# Shaping a minibinder against a putative pre-16S rRNA nuclease

The target is a bacterial protein annotated as a putative pre-16S rRNA nuclease. Its binding site spans a hydrophobic loop, the adjoining strands and several helices bearing both nonpolar and charged side chains.

Target sequence: MRILSLDVGEKRIGMALSDALGIIAQQLDTLTRKNEESDFRLIKNILKEKEVAEIVVGFPLNMDGTAGPKAEEINRFVEKLRRQCDIPVKLWDERLTTRQADRLLREADVSRRKRKKLDDKLAAQLILQSYMDSVTANKDRDNV

The starting binder has 64 residues and two helices: QKRPLTPAERRELREINRELLGAATQFYFRVLDEDDGEEGQAAVDAAFDLWWDTMTALIEEAQQ

A model of the two together, with the target as the first chain:
């Protein structure tokens, strides 16, 4: 059973898919948004084809933990998505990047514009990797 | 035939993945800063292919 992660943007949705064991996260092709019905239909096709058991959606909180306009848009997207499918849809705090990614961003001095483009390509993968490292590691410790 | 992995084996694979993915990501950020043309993108693709190939091989080997 696999986990699908989404990085929901205005024009595109970044996607990544876990392996069956929840160890690695592979980037999927980015969904170019057309309309809500078409977007959800494409997502639902992936859920069925890849036997996805769980969806994780990046949640862009402000650094002080408050929800800004983008986070509110993500909440509405997730509420609608939950009505479209029977599997769990969870929000994952995007402030929880890996320590490695935080260090790399500072060391590379990546411009804000390049960072945004990079976010579309990597964000869903980093979201999923962070989620899997946190949640499945705890499950492995308790459930052997 | 694939065997189930122990929690310790899964933890070890996750740590290896964290290191290898971190290295590929570090390389990608460097390419974005220095040269994001066709040669740079090809090198980035190769780094992520190497990460993916290495991790899938390790997971498959552990399951044997």
């Amino acid at each position: 059973m696999r986990i699908l992660s989404l990085d929901v943007g205005e024009k595109r949705i970044g996607m990544a898919l876990s392996d069956a064991l929840g160890i690695i996260a592979q980037q999927l092709d980015t969904l170019t948004r057309k309309n809500e019905e078409s977007d959800f239909r494409l997502i639902k096709n992936i859920l069925k084809e890849k036997e996805v058991a769980e969806i994780v959606v990046g949640f862009p909180l402000n650094m002080d933990g408050t929800a800004g306009p983008k986070a509110e848009e993500i909440n509405r997207f997730v509420e609608k998505l939950r009505r479209q499918c029977d599997i769990p849809v969870k929000l994952w705090d995007e402030r929880l990047t890996t320590r490695q990614a935080d260090r790399l961003l500072r060391e590379a001095d990546v411009s804000r514009r390049k960072r945004k483009k990079l976010d579309d390509k990597l964000a869903a993968q980093l979201i999923l990797q962070s989620y899997m490292d946190s949640v499945t590691a705890n499950k492995d410790r308790d459930n052997v | 035939q694939k065997r189930p992995l122990t929690p310790a084996e899964r933890r070890e694979l996750r740590e290896i993945n964290r290191e290898l993915l971190g290295a590929a990501t570090q390389f990608y950020f460097r390419v974005l800063d220095e040269d994001d043309g066709e040669e740079g993108q090809a090198a980035v693709d190769a780094a992520f292919d190497l990460w993916w190939d290495t991790m899938t091989a390790l997971i498959e080997e552990a399951q044997q």

Every structure and effect described here is computed, and no binding has been measured. Each design is compared with the baseline, the best binder so far. Residues belong to the binder unless marked as the target's.

## The long first helix and its neighbors

What do p.Arg14Gln and p.Phe29Met do together?

They leave predicted stability about the same and are not kept. In the first helix, Gln14 retains arginine's hydrogen bond to target Thr136, but the neutral amide loses the salt bridge to target Asp140. Met29 trades target Leu104 for Leu118. A new salt bridge from Arg18 to target Asp133 may compensate.

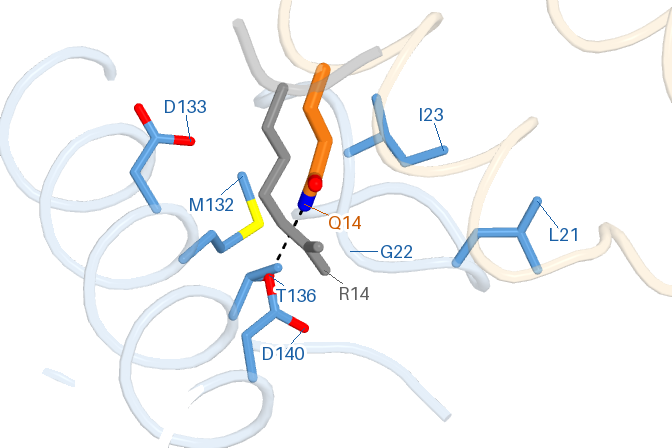
The p.Arg14Gln site, with the old side chain gray, the new one orange and target residues, including Thr136 and Asp140, blue. The close-ups each come from a single predicted structure, whose polar contacts are dashed; a bond that most other predictions lack is treated as absent in the text.

How does p.Arg10Tyr fare?

The modelled complex is about as stable as before, so the baseline stands. Tyr10 exchanges a salt bridge to target Asp140 for contact with target Ile23 and hydrogen bonds to the backbone of target Leu21 and Gly22. Arg14 also moves its salt bridge from target Asp140 to Asp133, and gains and losses seem to cancel.

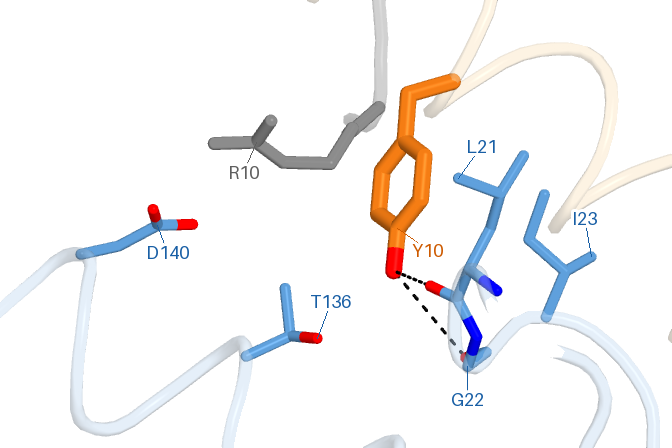
Substitution p.Arg10Tyr beside target Leu21, Gly22, Ile23 and Asp140.

What follows from p.Pro7Arg with p.Gln26Trp?

No clear change is predicted, and neither is retained. Arg7 rests against target Asp140, which proline only grazes, while position 26 shifts from target Leu104 to Ala108. The larger side chains appear mainly to rearrange contacts.

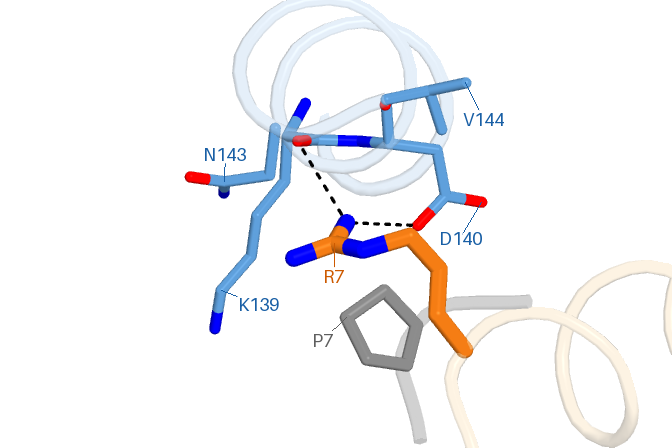
Substitution p.Pro7Arg near target Asp140 and Val144.

What happens with p.Arg10His, p.Leu13Trp, p.Asn17Arg and p.Tyr28Asp?

This set is predicted to destabilize the complex greatly and is dropped. In the baseline, Arg10 pairs with target Asp140, Leu13 and Asn17 hold the target's Ile23–Ile24 loop, and Tyr28 covers target Leu118 and Leu122. Crowding the loop or putting an acid beside leucines could be costly, but the altered binder cannot be placed reliably, so its contacts are unknown.

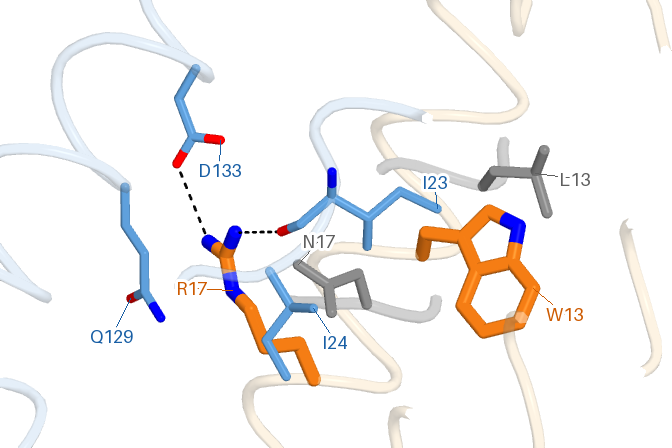
Substitutions p.Asn17Arg and p.Leu13Trp with target Ile23, Ile24 and Gln129.

What is the effect of p.Pro7Ala alone?

It is predicted to be roughly neutral and is set aside. Like proline, alanine only brushes the target around Asp140, suggesting that this position bears little of the load.

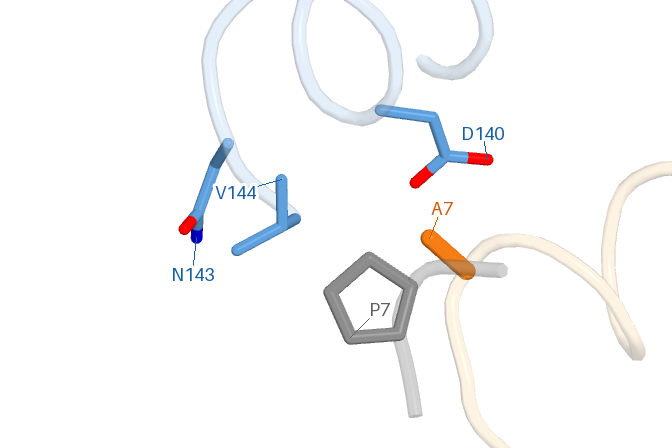
Substitution p.Pro7Ala near target Asp140, Asn143 and Val144.

How does the complex respond to p.Arg14Asn, p.Gln26Met, p.Trp52Asn and p.Met55Tyr?

A large destabilization is predicted, and the starting binder remains the baseline. The substitutions remove the charge that pairs with target Asp140, alter a contact with target Leu104 and replace second-helix residues that cover target Ile24. Losing tryptophan's broad surface may matter, but without a dependable bound arrangement the cause stays open.

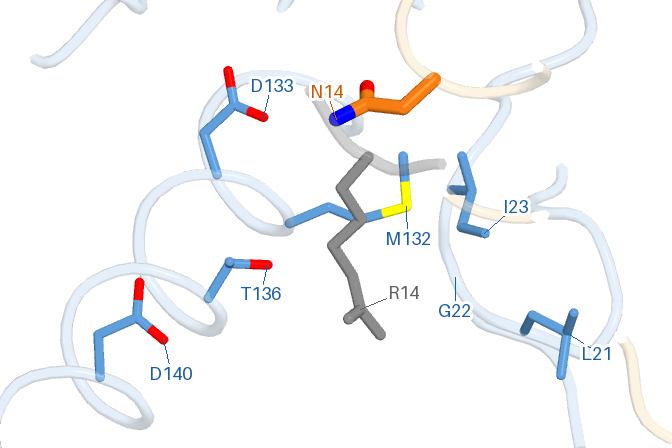
Substitution p.Arg14Asn with target Asp133, Thr136 and Asp140.

## Opposite the target's leucine-rich helices

What does p.Thr25Ile do?

It is predicted to stabilize the complex and enters the baseline. Threonine, in the first helix, only skims target Leu104, whereas isoleucine nestles against target Leu122. Replacing a hydroxyl with hydrocarbon probably suits this nonpolar patch, where burying a polar group would cost it its bonds to water.

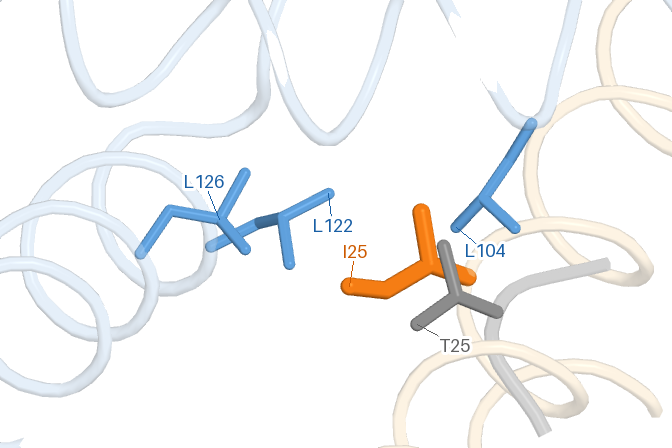
Substitution p.Thr25Ile among target Leu104, Leu122 and Leu126.

What comes of pairing p.Tyr28Lys with p.Trp51Tyr?

The prediction is a more stable complex, and both carry forward. Lys28 keeps tyrosine's contact with target Leu122 and adds a salt bridge to target Asp119, a natural role for a hydrocarbon stem with a charged tip. The smaller Tyr51 largely loses contact with target Ile24. Lysine looks the likelier contributor, though neither substitution is tested alone.

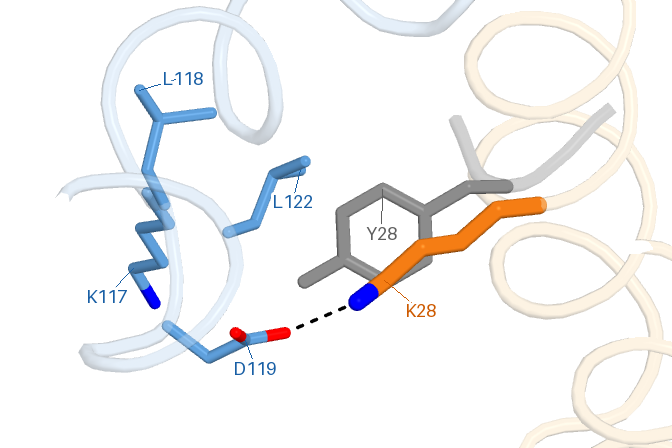
Substitution p.Tyr28Lys beside target Asp119 and Leu122.

Where do p.Gln26Glu and p.Asp33Ala lead?

Computed stability hardly moves, and the baseline is unchanged. Glu26 still meets target Ala108 but lacks glutamine's hydrogen bond to the backbone of target Leu104. Ala33 gives up a salt bridge to target Lys114. These polar links may be worth little, perhaps because water competes for them.

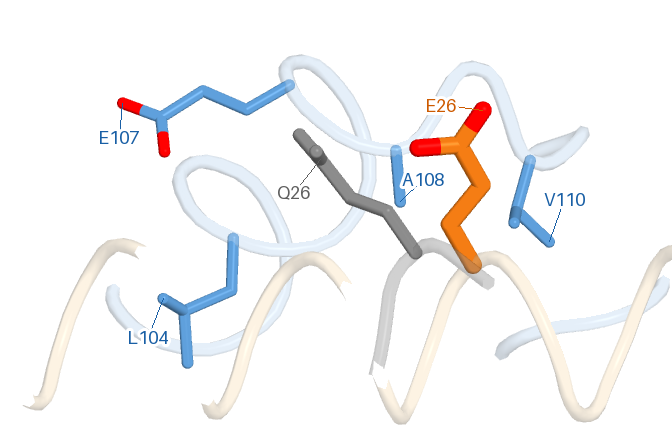
Substitution p.Gln26Glu near target Leu104 and Ala108.

How do p.Gly22Ala and p.Leu58Ile affect the complex?

Together they are predicted to stabilize it, and both join the baseline. Where glycine only grazes target Leu104, alanine's methyl group meets target Glu107 and Ala108. Arg18 also gains a salt bridge to target Glu107. Position 58 makes no lasting target contact either way, so Ala22, which also favors a helix more than glycine does, is the plausible but unproven cause.

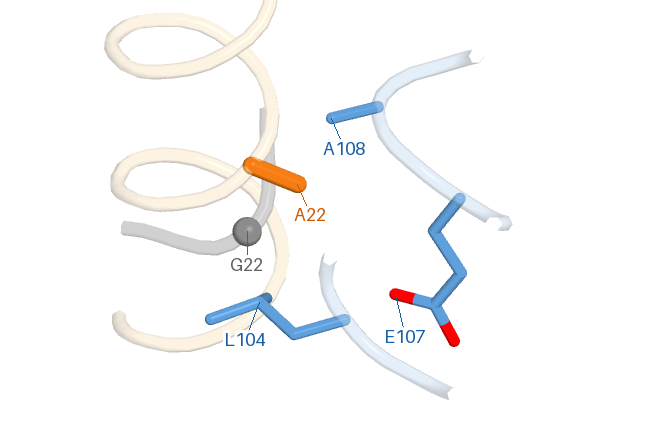
Substitution p.Gly22Ala with target Leu104, Glu107 and Ala108.

## Around the target's hydrophobic loop and the rim

What results from p.Leu5Phe, p.Leu13Val, p.Leu21Ala and p.Ala22Gly?

The combination is predicted to destabilize the complex sharply and is discarded. Phe5, in the binder's opening loop, and Val13 both reach target Ile23. However, Ala21 loses leucine's contacts with target Leu104 and Gln129, and Gly22 gives up most of alanine's packing. Hollowing out the middle of the first helix is a likely explanation.

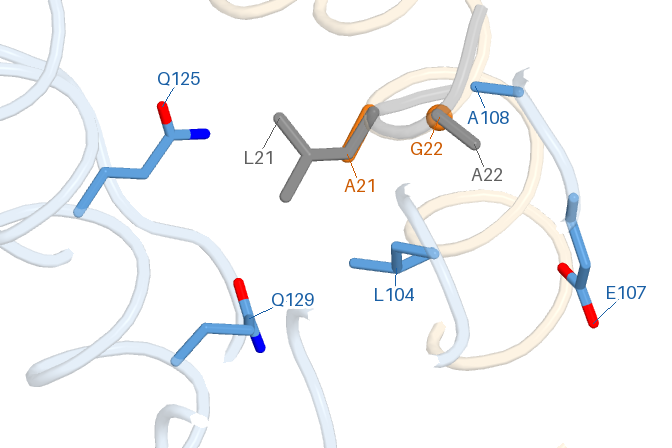
Substitutions p.Ala22Gly and p.Leu21Ala with target Leu104, Ala108 and Gln129.

What about the charge reversals p.Glu12Arg and p.Glu19Arg?

They make little predicted difference and are not adopted. Neither glutamate has a regular partner on the target. Arg12 has none either, and Arg19 only brushes target Glu107, so the new charges seem too peripheral to matter much.

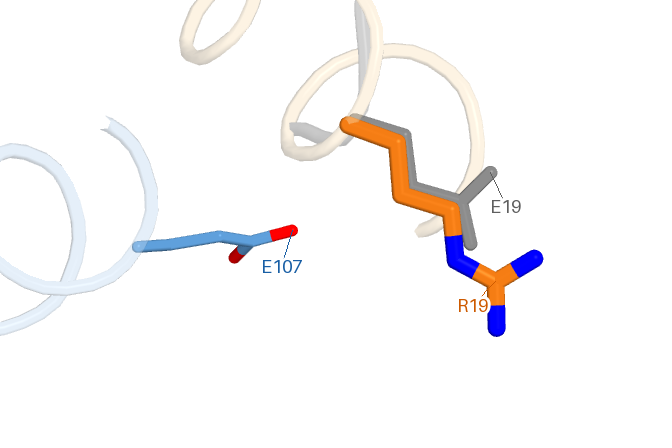
Substitution p.Glu19Arg near target Glu107.

How does a design with p.Glu12Leu, p.Thr56Ser, p.Glu61Arg and p.Gln63Arg compare?

It is predicted to be about level with the baseline, which stays. Positions 12 and 61 remain out of contact, and Ser56, like threonine, skims target Ile24. Arg63 engages target Leu21 more fully than glutamine does, possibly offsetting losses that include Asn17's hydrogen bond to the backbone of target Ile23.

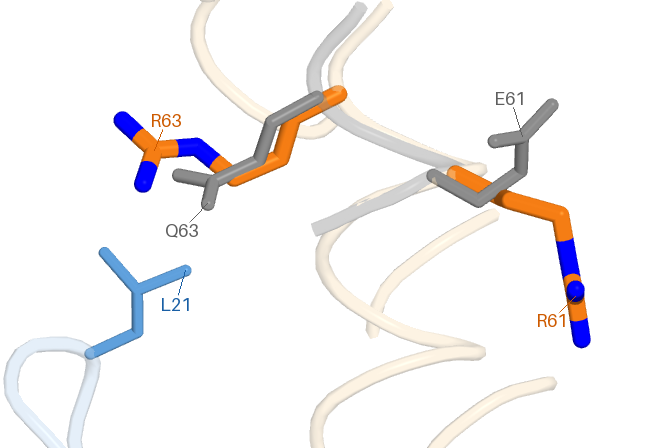
Substitutions p.Gln63Arg and p.Glu61Arg with target Leu21.

What do p.Asn17Tyr and p.Leu21Lys bring?

Strong destabilization is predicted, so neither is kept. Tyr17 preserves asparagine's contacts with target Ile24 and Gln129, and its backbone partner changes from target Ile23 to Ala25. Lys21 stays against target Leu104 but loses target Gln129. These contacts alone hardly explain so large a change, though a partly buried charge or the strain of fitting a ring might.

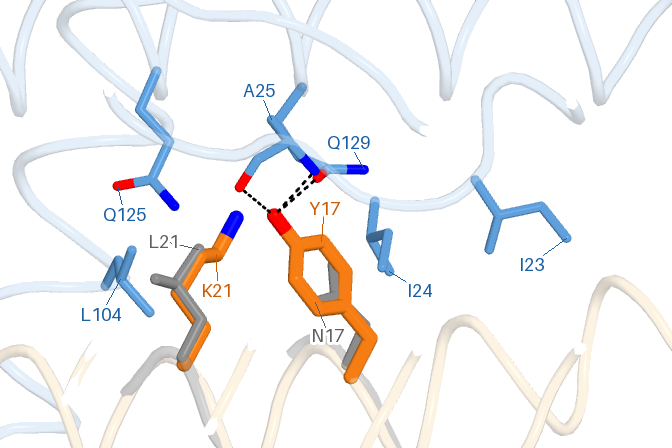
Substitutions p.Asn17Tyr and p.Leu21Lys among target Ile24, Leu104 and Gln129.

What is the outcome of p.Arg10Lys, p.Arg11Lys, p.Leu13Val and p.Asn17Asp?

They are predicted to destabilize the complex and are left behind. Both lysines lose touch with target Asp140, and the shorter Val13 scarcely reaches target Ile23. Asp17 stays beside target Ile24 but loses the hydrogen bonds to target Ile23 and Gln129, perhaps because aspartate lacks asparagine's donor group. Several modest losses may add up.

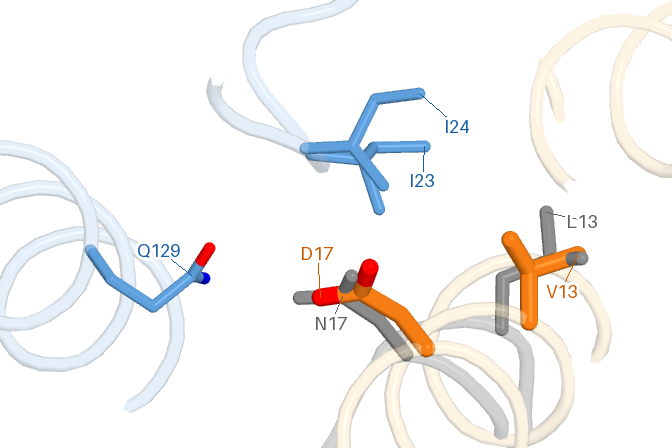
Substitutions p.Asn17Asp and p.Leu13Val beside target Ile23, Ile24 and Gln129.

## The outer and inner faces of both helices

How do p.Glu9Asp, p.Glu19Arg, p.Gln41His and p.Ala47Gly turn out?

This design is predicted to stabilize the complex and becomes the baseline. The contacts do not explain why. Positions 9, 41 and 47 have no persistent target partner before or after, and Arg19 merely grazes target Glu107, as it does in the earlier, neutral pairing with Arg12.

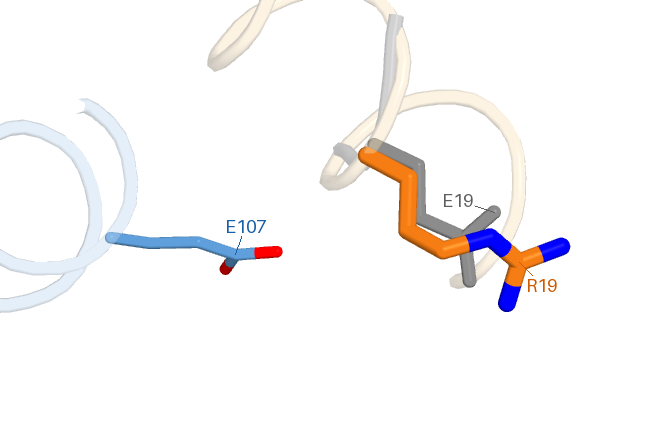
Substitution p.Glu19Arg shown with target Glu107.

What happens when p.Ile25Gly accompanies p.Phe48Tyr?

The pair is predicted to destabilize the complex severely and is rejected. Gly25 loses isoleucine's contacts with target Leu105, Ala108 and Leu122, probably leaving a cavity and loosening the helix. In the second helix, Tyr48 keeps target Gln27 but loses target Gln125. The earlier gain from Ile25 alone points to position 25, although tyrosine may contribute.

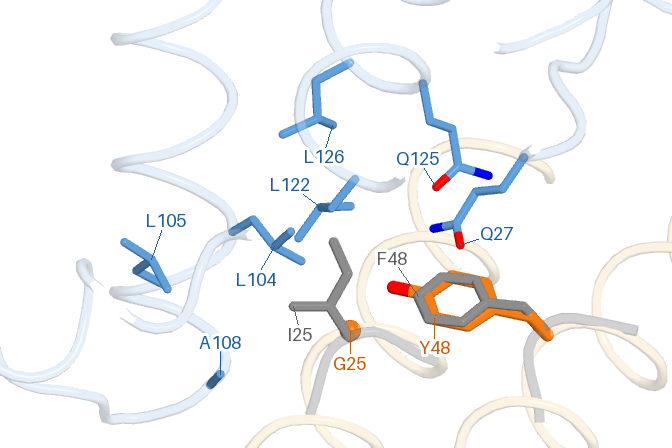
Substitutions p.Ile25Gly and p.Phe48Tyr with target Gln27, Leu105, Ala108, Leu122 and Gln125.

## The whole interface

The best design overall combines p.Glu9Asp, p.Glu19Arg, p.Gly22Ala, p.Thr25Ile, p.Tyr28Lys, p.Gln41His, p.Ala47Gly, p.Trp51Tyr and p.Leu58Ile. It is predicted to form a far more stable complex than the starting binder, with a confidently modelled interface.

Its sequence: QKRPLTPADRRELREINRRLLAAAIQFKFRVLDEDDGEEGHAAVDAGFDLYWDTMTAIIEEAQQ

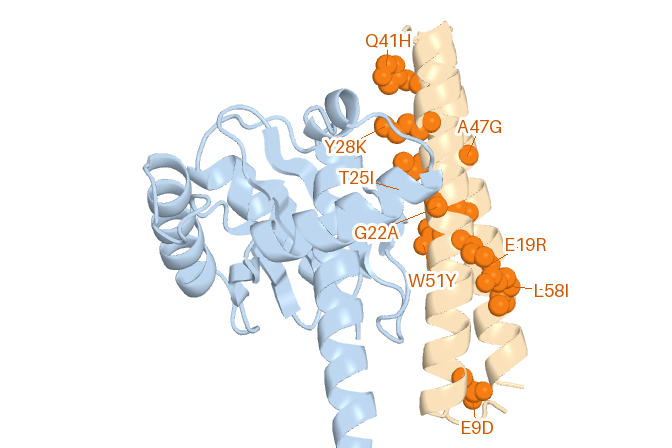
The final complex, with the target pale blue, the binder pale orange and side chains that differ from the start as orange spheres.

What does this target want from a binder?

The predictions favor a nonpolar middle on the first helix: Leu21 against target Leu104, a small Ala22 against target Ala108, and Ile25 among target Leu105, Ala108 and Leu122. Only Ile25 has its benefit shown in isolation. The target's Ile23–Ile24 loop is covered by hydrophobic Leu13, Trp52, Met55 and Ile59, alongside the neutral amide of Asn17, which hydrogen-bonds to target Gln129. Aromatic Phe29 and Phe48 extend the packing.

Around this core, the favored design matches charges, pairing Arg14, Arg18, Lys28 and Asp33 with target Asp140, Glu107, Asp119 and Lys114, respectively, though the Arg14 and Asp33 bridges can be lost with little predicted effect. The predictions disfavor combinations that shrink the nonpolar core, put a charge at position 21, or replace Asn17 or Trp52.